Student: What are the target and the starting nanobody?

Tutor: The target is a ribbon-helix-helix domain-containing protein from Kiloniella laminariae: MPDTEVRKRSITIAGHRTSFTLEEAFWQQLRLVAQAEEISINRLVEKIDKTREGNLSSALRIFVLNRLLEQQEKQDSHV

The starting nanobody is: QVQLVESGGGLVQAGGSLRLSCAASGRTSIIDFLAWFRQAPGKEREFVAAVTRGGVTLYADSVKGRFTISRDNAKNTVFLQMNSLKPEDTAVYYCAAIRLVKRGRGWIETFYWGQGTQVTVSS

A model of the two together, with the target as the first chain:
């Protein structure tokens, strides 16, 4: 998107302020996962950050997308 | 390589409906998600909706209950049914295809984008 400024998000991870961009729908899904697992959003992002292959924004989006694929697999595997 | 062609945009009065379509071609077997994004003038691009090959969906809160994403896997086509349209929905709507690839213990993502279709909702 050539002419749009994407707003950054900042959180504290392992004592350091970290900035990234992420679409609101994906951020809200991360918050729901953190709530369901009874951990802070900061701890969830830190866990994802430690295993990422690409940049943090991409890893967070991938985490959400993979959970949707896992949901699909559960639905397909009830035979 | 994946190519995406959107259609169905146009001018509609508030409260009206539009249906967007996007046909994917090329290496479509690698696509994990089909999605819609939109961008209004002077604003950030925003996520609208996504659907897996098996029909699992994710929606932005701003469109839940009004928009429905669906796909025809045989035609590799994604649709966005937009009901109860508001002037705030005015934007260029972009189709996207998303591939996830496992790399080591993690994953990478690749996006393929259409060129966009204009939706204008008049008051």
């Amino acid at each position: 998107m050539p002419d749009t400024e994407v707003r950054k998000r900042s959180i504290t991870i392992a004592g350091h302020r970290t900035s990234f961009t992420l679409e609101e729908a994906f951020w809200q899904q991360l918050r729901l996962v953190a709530q369901a697992e009874e951990i802070s959003i900061n701890r969830l992002v830190e866990k994802i950050d430690k295993t990422r292959e690409g940049n943090l924004s991409s890893a967070l989006r991938i985490f959400v997308l993979n959970r949707l694929l896992e949901q699909q697999e559960k639905q397909d595997s009830h035979v | 390589q994946v190519q995406l062609v959107e259609s169905g945009g146009g001018l509609v009065q508030a409260g009206g409906s539009l249906r967007l379509s996007c046909a994917a071609s090329g290496r479509t077997s690698i696509i994990d998600f089909l999605a819609w994004f939109r961008q209004a003038p002077g604003k950030e691009r925003e996520f609208v909706a996504a659907v897996t090959r098996g029909g699992v969906t994710l929606y932005a809160d701003s469109v839940k209950g009004r928009f429905t994403i669906s796909r025809d896997n045989a035609k590799n086509t994604v649709f966005l049914q937009m009901n109860s349209l508001k002037p705030e929905d005015t934007a260029v709507y972009y189709c996207a295809a998303i591939r996830l690839v496992k790399r080591g213990r993690g994953w990478i993502e690749t996006f393929y984008w259409g060129q966009g279709t204009q939706v204008t909702v008049s008051s």

Numbering is sequential along each chain. Every structure here, and every gain or loss in binding, is a computational estimate rather than a measurement.

Student: Where does the nanobody sit?

Tutor: Mostly on helices. Its CDR loops cover the target's hydrophobic I62, L65, L68 and L69, with polar contacts to S58, R61 and Q72. Framework residue F47 rests against target E23, A25 and F26.

Student: Judge the first trial, L100F in CDR3: does binding drop?

Tutor: Yes, predicted binding drops sharply. The leucine packs against target I62 and L65, while the variant has no reliable pose. An aromatic ring may be too bulky there.

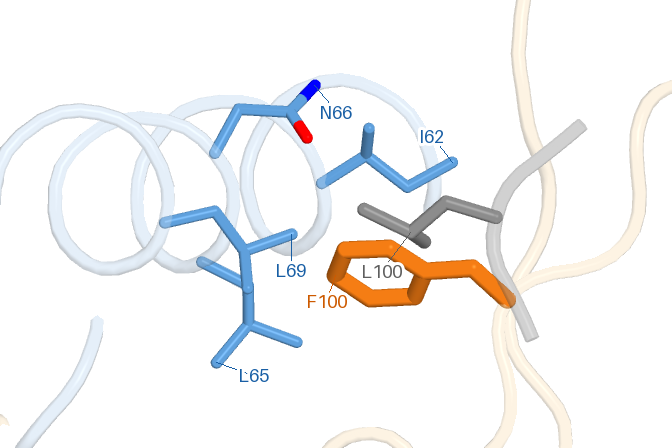
L100F beside target I62, L65, N66 and L69, with the old side chain gray, the new one orange and target residues blue. Here and below, any dashes link polar atoms that lie close in one sampled model; the discussion ignores those that don't recur across predictions.

Student: Predict the effect of T52I, in CDR2, on complex formation.

Tutor: It is predicted to be strongly disfavoured. Threonine touches target L68 and L69 and hydrogen-bonds to Q72. Isoleucine is larger and lacks the hydroxyl; with no dependable pose, either could be responsible.

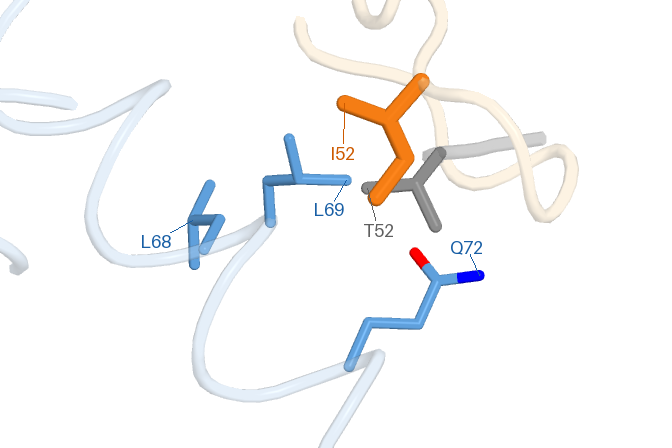
T52I beside target L68, L69 and Q72.

Student: Is F111I, in CDR3, something I'd regret ordering?

Tutor: Probably; predicted binding gets much worse. Phenylalanine only grazes target R61, and isoleucine makes no lasting contact. Binder E109 also loses its hydrogen bond to target S58, so the ring may support the loop.

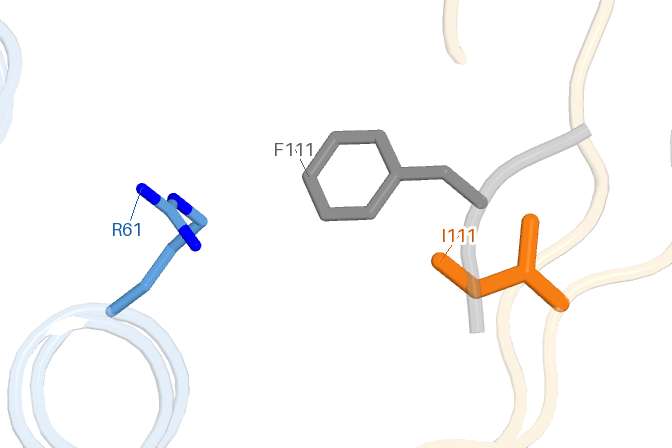
F111I beside target R61.

Student: Would swapping to F111P improve our hit?

Tutor: No, a large predicted setback, with no trustworthy pose. Proline removes the ring near target R61 and constrains the backbone, which could distort CDR3.

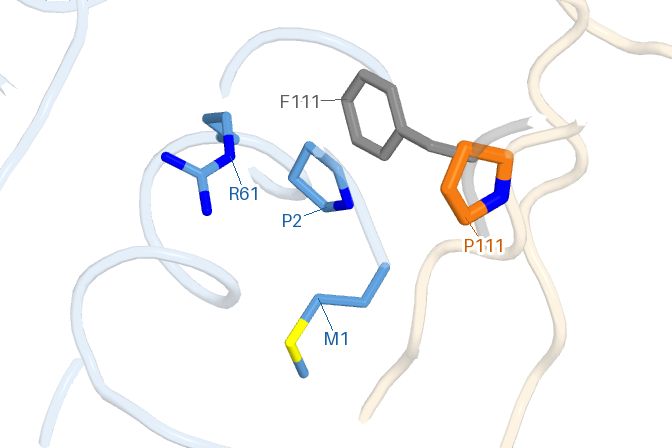
F111P with target M1, P2 and R61.

Student: Does E109D, in CDR3, disrupt association?

Tutor: Yes, association is predicted to weaken. Glutamate hydrogen-bonds to target S58 and forms a salt bridge with R61; aspartate keeps only the packing on I62. The charge is unchanged, so reach appears to matter. The starting design remains the current lead.

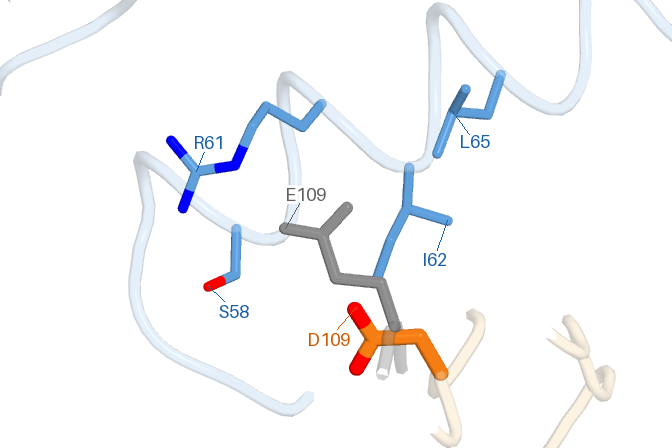
E109D beside target S58, R61, I62 and L65.

Student: Judge T52V+Y59F+R103T: does binding drop?

Tutor: No, predicted binding climbs, and this becomes the current lead. In CDR2, V52 gives up the hydrogen bond but packs against target L68, L69 and Q72, and binder G55 gains a backbone hydrogen bond to Q72. Since valine is close to threonine in size, the earlier isoleucine may have been too big. F59 loses tyrosine's faint touch on target A25.

In CDR3, T103 hydrogen-bonds to target E53, where arginine only packed. Framework R45 also gains a salt bridge with target E23, though it nears the like-charged R61. No single mutation can take the credit.

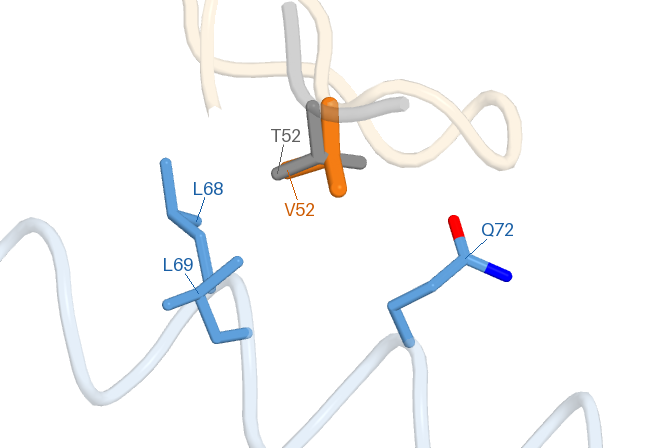
T52V beside target L68, L69 and Q72.

Student: What is the outlook for complex formation with V56A+L58F+L100F?

Tutor: It is predicted to be heavily disfavoured, and no pose is reliable. In CDR2, alanine trims a valine touching target L68, Q71 and Q72, while phenylalanine enlarges a leucine against Q29 and L68. L100F already fared badly alone, so the other two can't be judged.

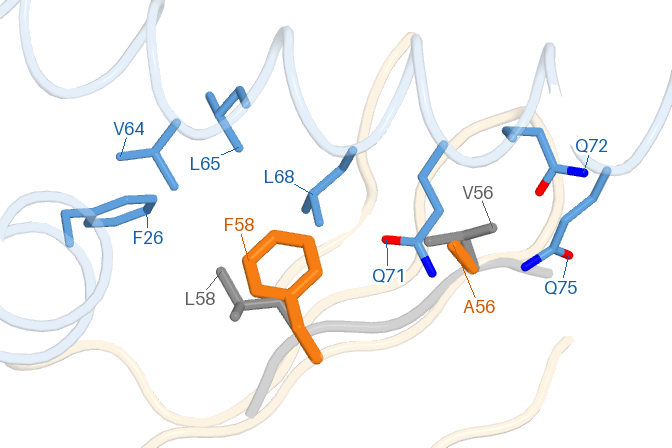
Overlay of L58F and V56A near target F26, V64, L68, Q71 and Q72.

Student: Would I regret ordering G55E, in CDR2?

Tutor: Probably; expect far weaker binding. Glycine's backbone hydrogen bond to target Q72 disappears, and glutamate merely brushes Q72 and Q75. Binder R53 gains a salt bridge with target D76, but binder R45 loses its own with E23. The loop may need glycine's backbone freedom.

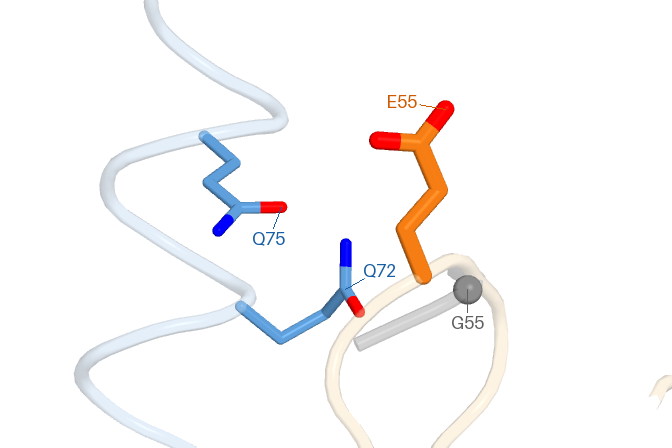
G55E beside target Q72 and Q75.

Student: Would L58Y+I108M+E109W improve on the current lead?

Tutor: No, it is a major predicted setback, and the nanobody sits differently. Y58 leaves target Q29 and L68 for S58 and R61, while W109 moves from that polar pair to A25, F26, V64 and L68. In CDR3, M108 loses isoleucine's light contact with target I62. Removing the glutamate may unmoor the pose, though the mutations aren't separated.

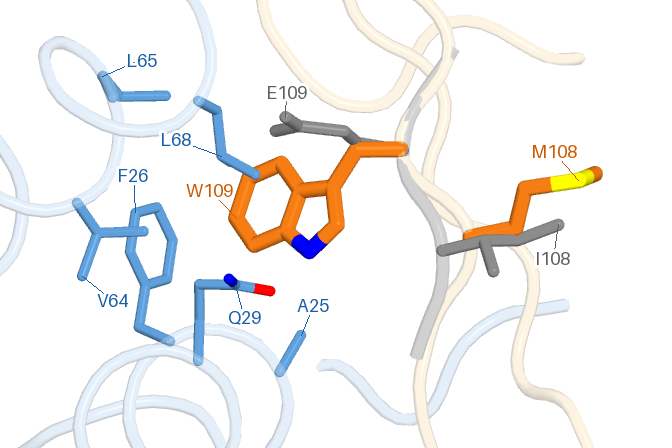
Overlay of E109W and I108M with target A25, F26, V64 and L68.

Student: Does T103R+R105S+F111A, all in CDR3, disrupt association?

Tutor: Yes, severely in the prediction, leaving no credible pose. It replaces the threonine bonded to target E53, an arginine skimming T51 and E53, and the ring now packed on R61. The earlier F111 results make that ring a suspect.

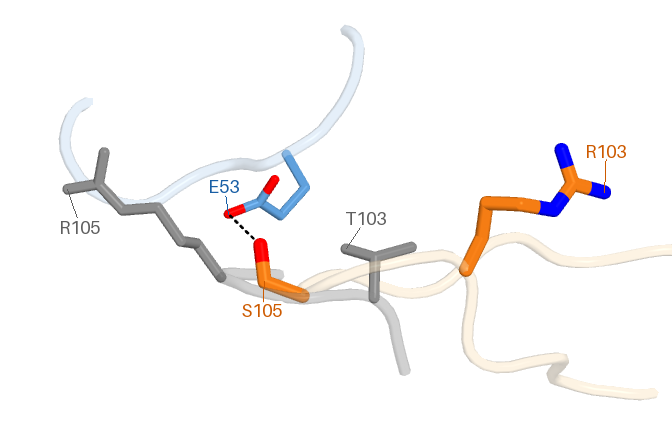
R105S and T103R near target E53.

Student: Does binding drop with L58R?

Tutor: Yes, the predicted drop is steep, and the pose is uncertain. Leucine lies against target Q29 and L68, and a charge is probably costly to bury on that largely hydrophobic patch.

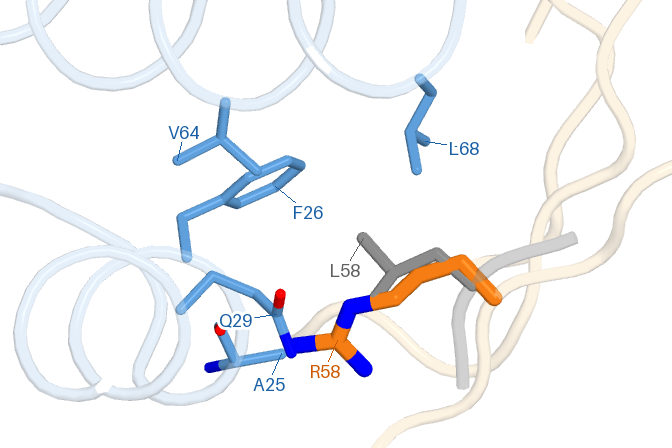
Overlay of L58R with target A25, F26, Q29, V64 and L68.

Student: Predict what L100Y does to complex formation.

Tutor: It is predicted to be strongly disfavoured, without a settled pose. In the current lead, leucine packs against target L65 and N66. Tyrosine fares like phenylalanine, again suggesting too little room for a ring.

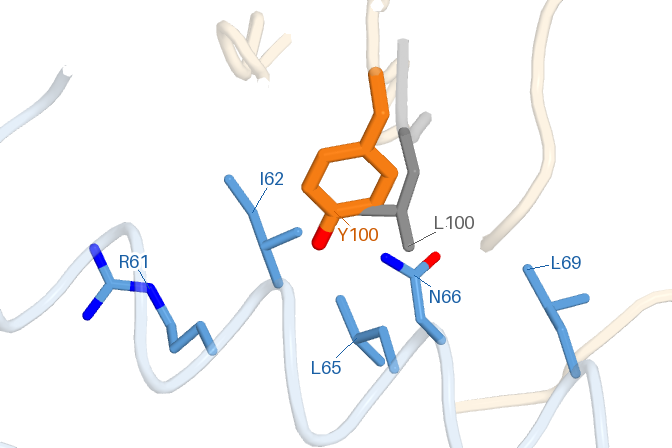
L100Y beside target R61, I62, L65, N66 and L69.

Student: Is F33S, in CDR1, an order I'd regret?

Tutor: Probably; computed binding is much worse. Phenylalanine spans target L65, L68 and L69, whereas serine scarcely reaches L65, likely leaving those leucines poorly covered. Binder R45 also loses its salt bridge with target E23.

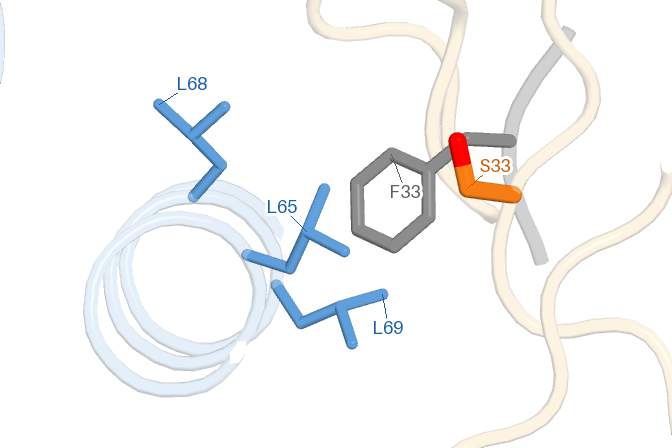
F33S beside target L65, L68 and L69.

Student: Would trading the current lead for L58M improve our hit?

Tutor: Yes, a predicted improvement, and it becomes the current lead. Methionine keeps leucine's contacts with target Q29 and L68 and adds A25, F26 and V64. Its flexible, unbranched chain seems to reach further into the patch without arginine's charge.

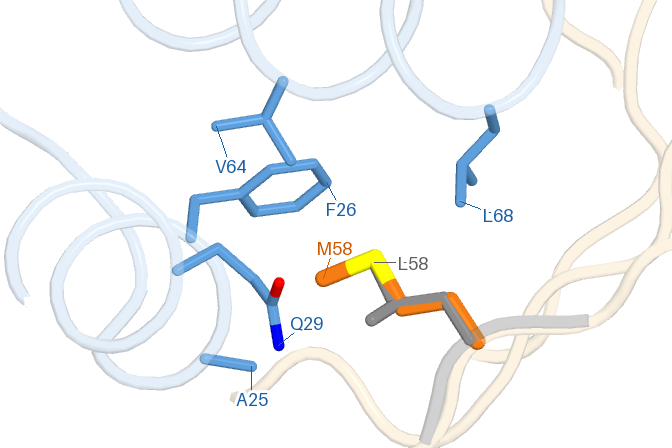
L58M beside target A25, F26, Q29, V64 and L68.

Student: Does F111W disrupt association?

Tutor: Yes, it is predicted to be badly disrupted. Both rings pack on target R61, so the contacts don't explain the loss.

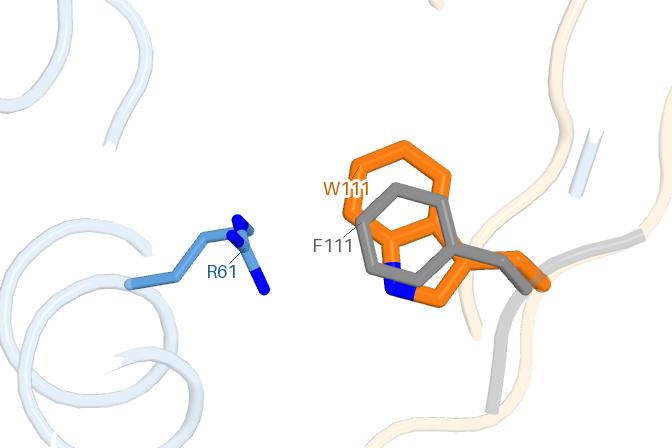
F111W beside target R61.

Student: Judge E109T: does binding fall?

Tutor: Yes, predicted binding falls a long way. The bonds to target S58 and R61 vanish, and threonine lands on L68 in a different pose. This supports the idea that glutamate anchors the nanobody.

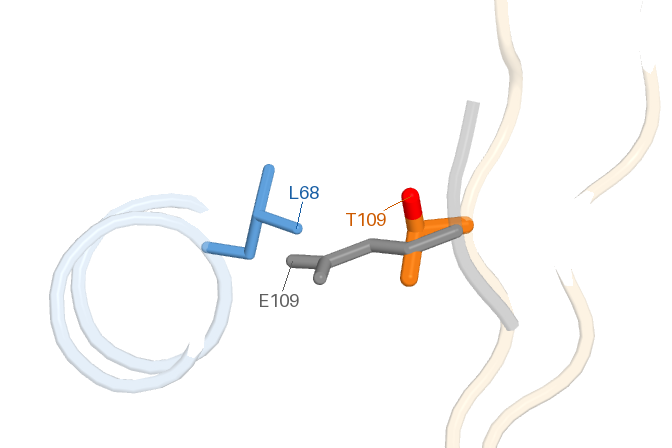
Overlay of E109T with target L68.

Student: How should V52N+T103H+R105A affect complex formation?

Tutor: It is predicted to be greatly disfavoured, with no convincing pose. Asparagine puts a polar amide where valine meets target L68 and L69, histidine replaces the hydroxyl-bearing threonine bonded to E53, and alanine removes a positive charge nearby. Any of these could contribute.

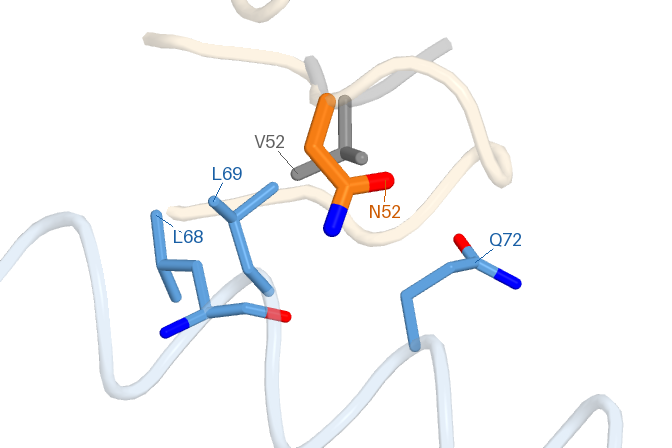
Overlay of V52N with target L68, L69 and Q72.

Student: Would I regret ordering G54P+V56I+F111L?

Tutor: Probably; predicted binding is far poorer, and no pose is dependable. Proline stiffens CDR2 where glycine grazes target Q72, isoleucine adds bulk against L68, Q71 and Q72, and leucine replaces the ring on R61. The blame can't be divided.

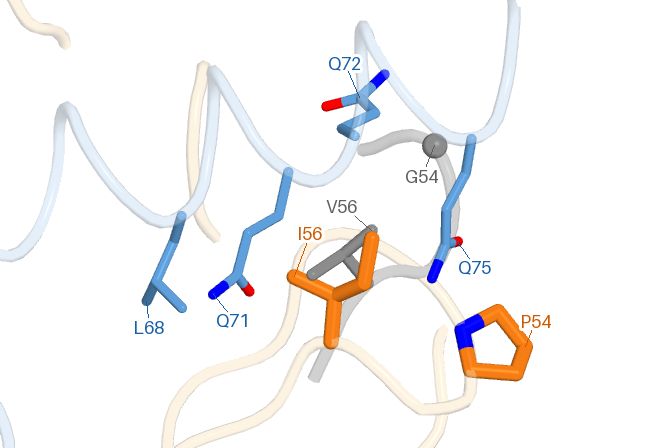
V56I and G54P near target L68, Q71, Q72 and Q75.

Student: Which design comes out best overall?

Tutor: The one carrying T52V+L58M+Y59F+R103T, predicted to bind far better than the start: QVQLVESGGGLVQAGGSLRLSCAASGRTSIIDFLAWFRQAPGKEREFVAAVVRGGVTMFADSVKGRFTISRDNAKNTVFLQMNSLKPEDTAVYYCAAIRLVKTGRGWIETFYWGQGTQVTVSS

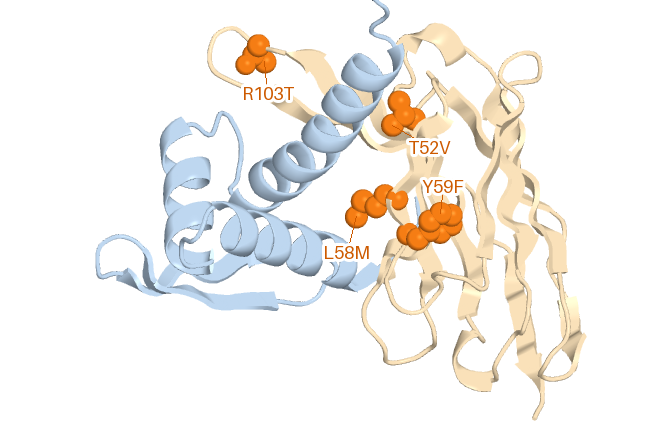
The final complex, with the target pale blue, the binder pale orange and side chains that differ from the start as orange spheres.

Student: So what does this target want from a binder?

Tutor: The predictions favour closely fitted hydrophobic cover for target L65, L68 and L69: an aromatic F33, a compact V52 and an aliphatic L100 on the binder. At binder position 58 they favour flexible, uncharged methionine, reaching target A25, F26 and V64.

Around that core, they favour a full-length glutamate at 109 for target S58 and R61, phenylalanine at 111, and glycine at 55 with its backbone bonded to target Q72. T103 suits target E53 in the model, though, like V52, it is never tested alone.

They argue against rings at binder position 100, isoleucine at 52, serine at 33, arginine at 58, glutamate at 55, and every replacement tried for E109 or F111.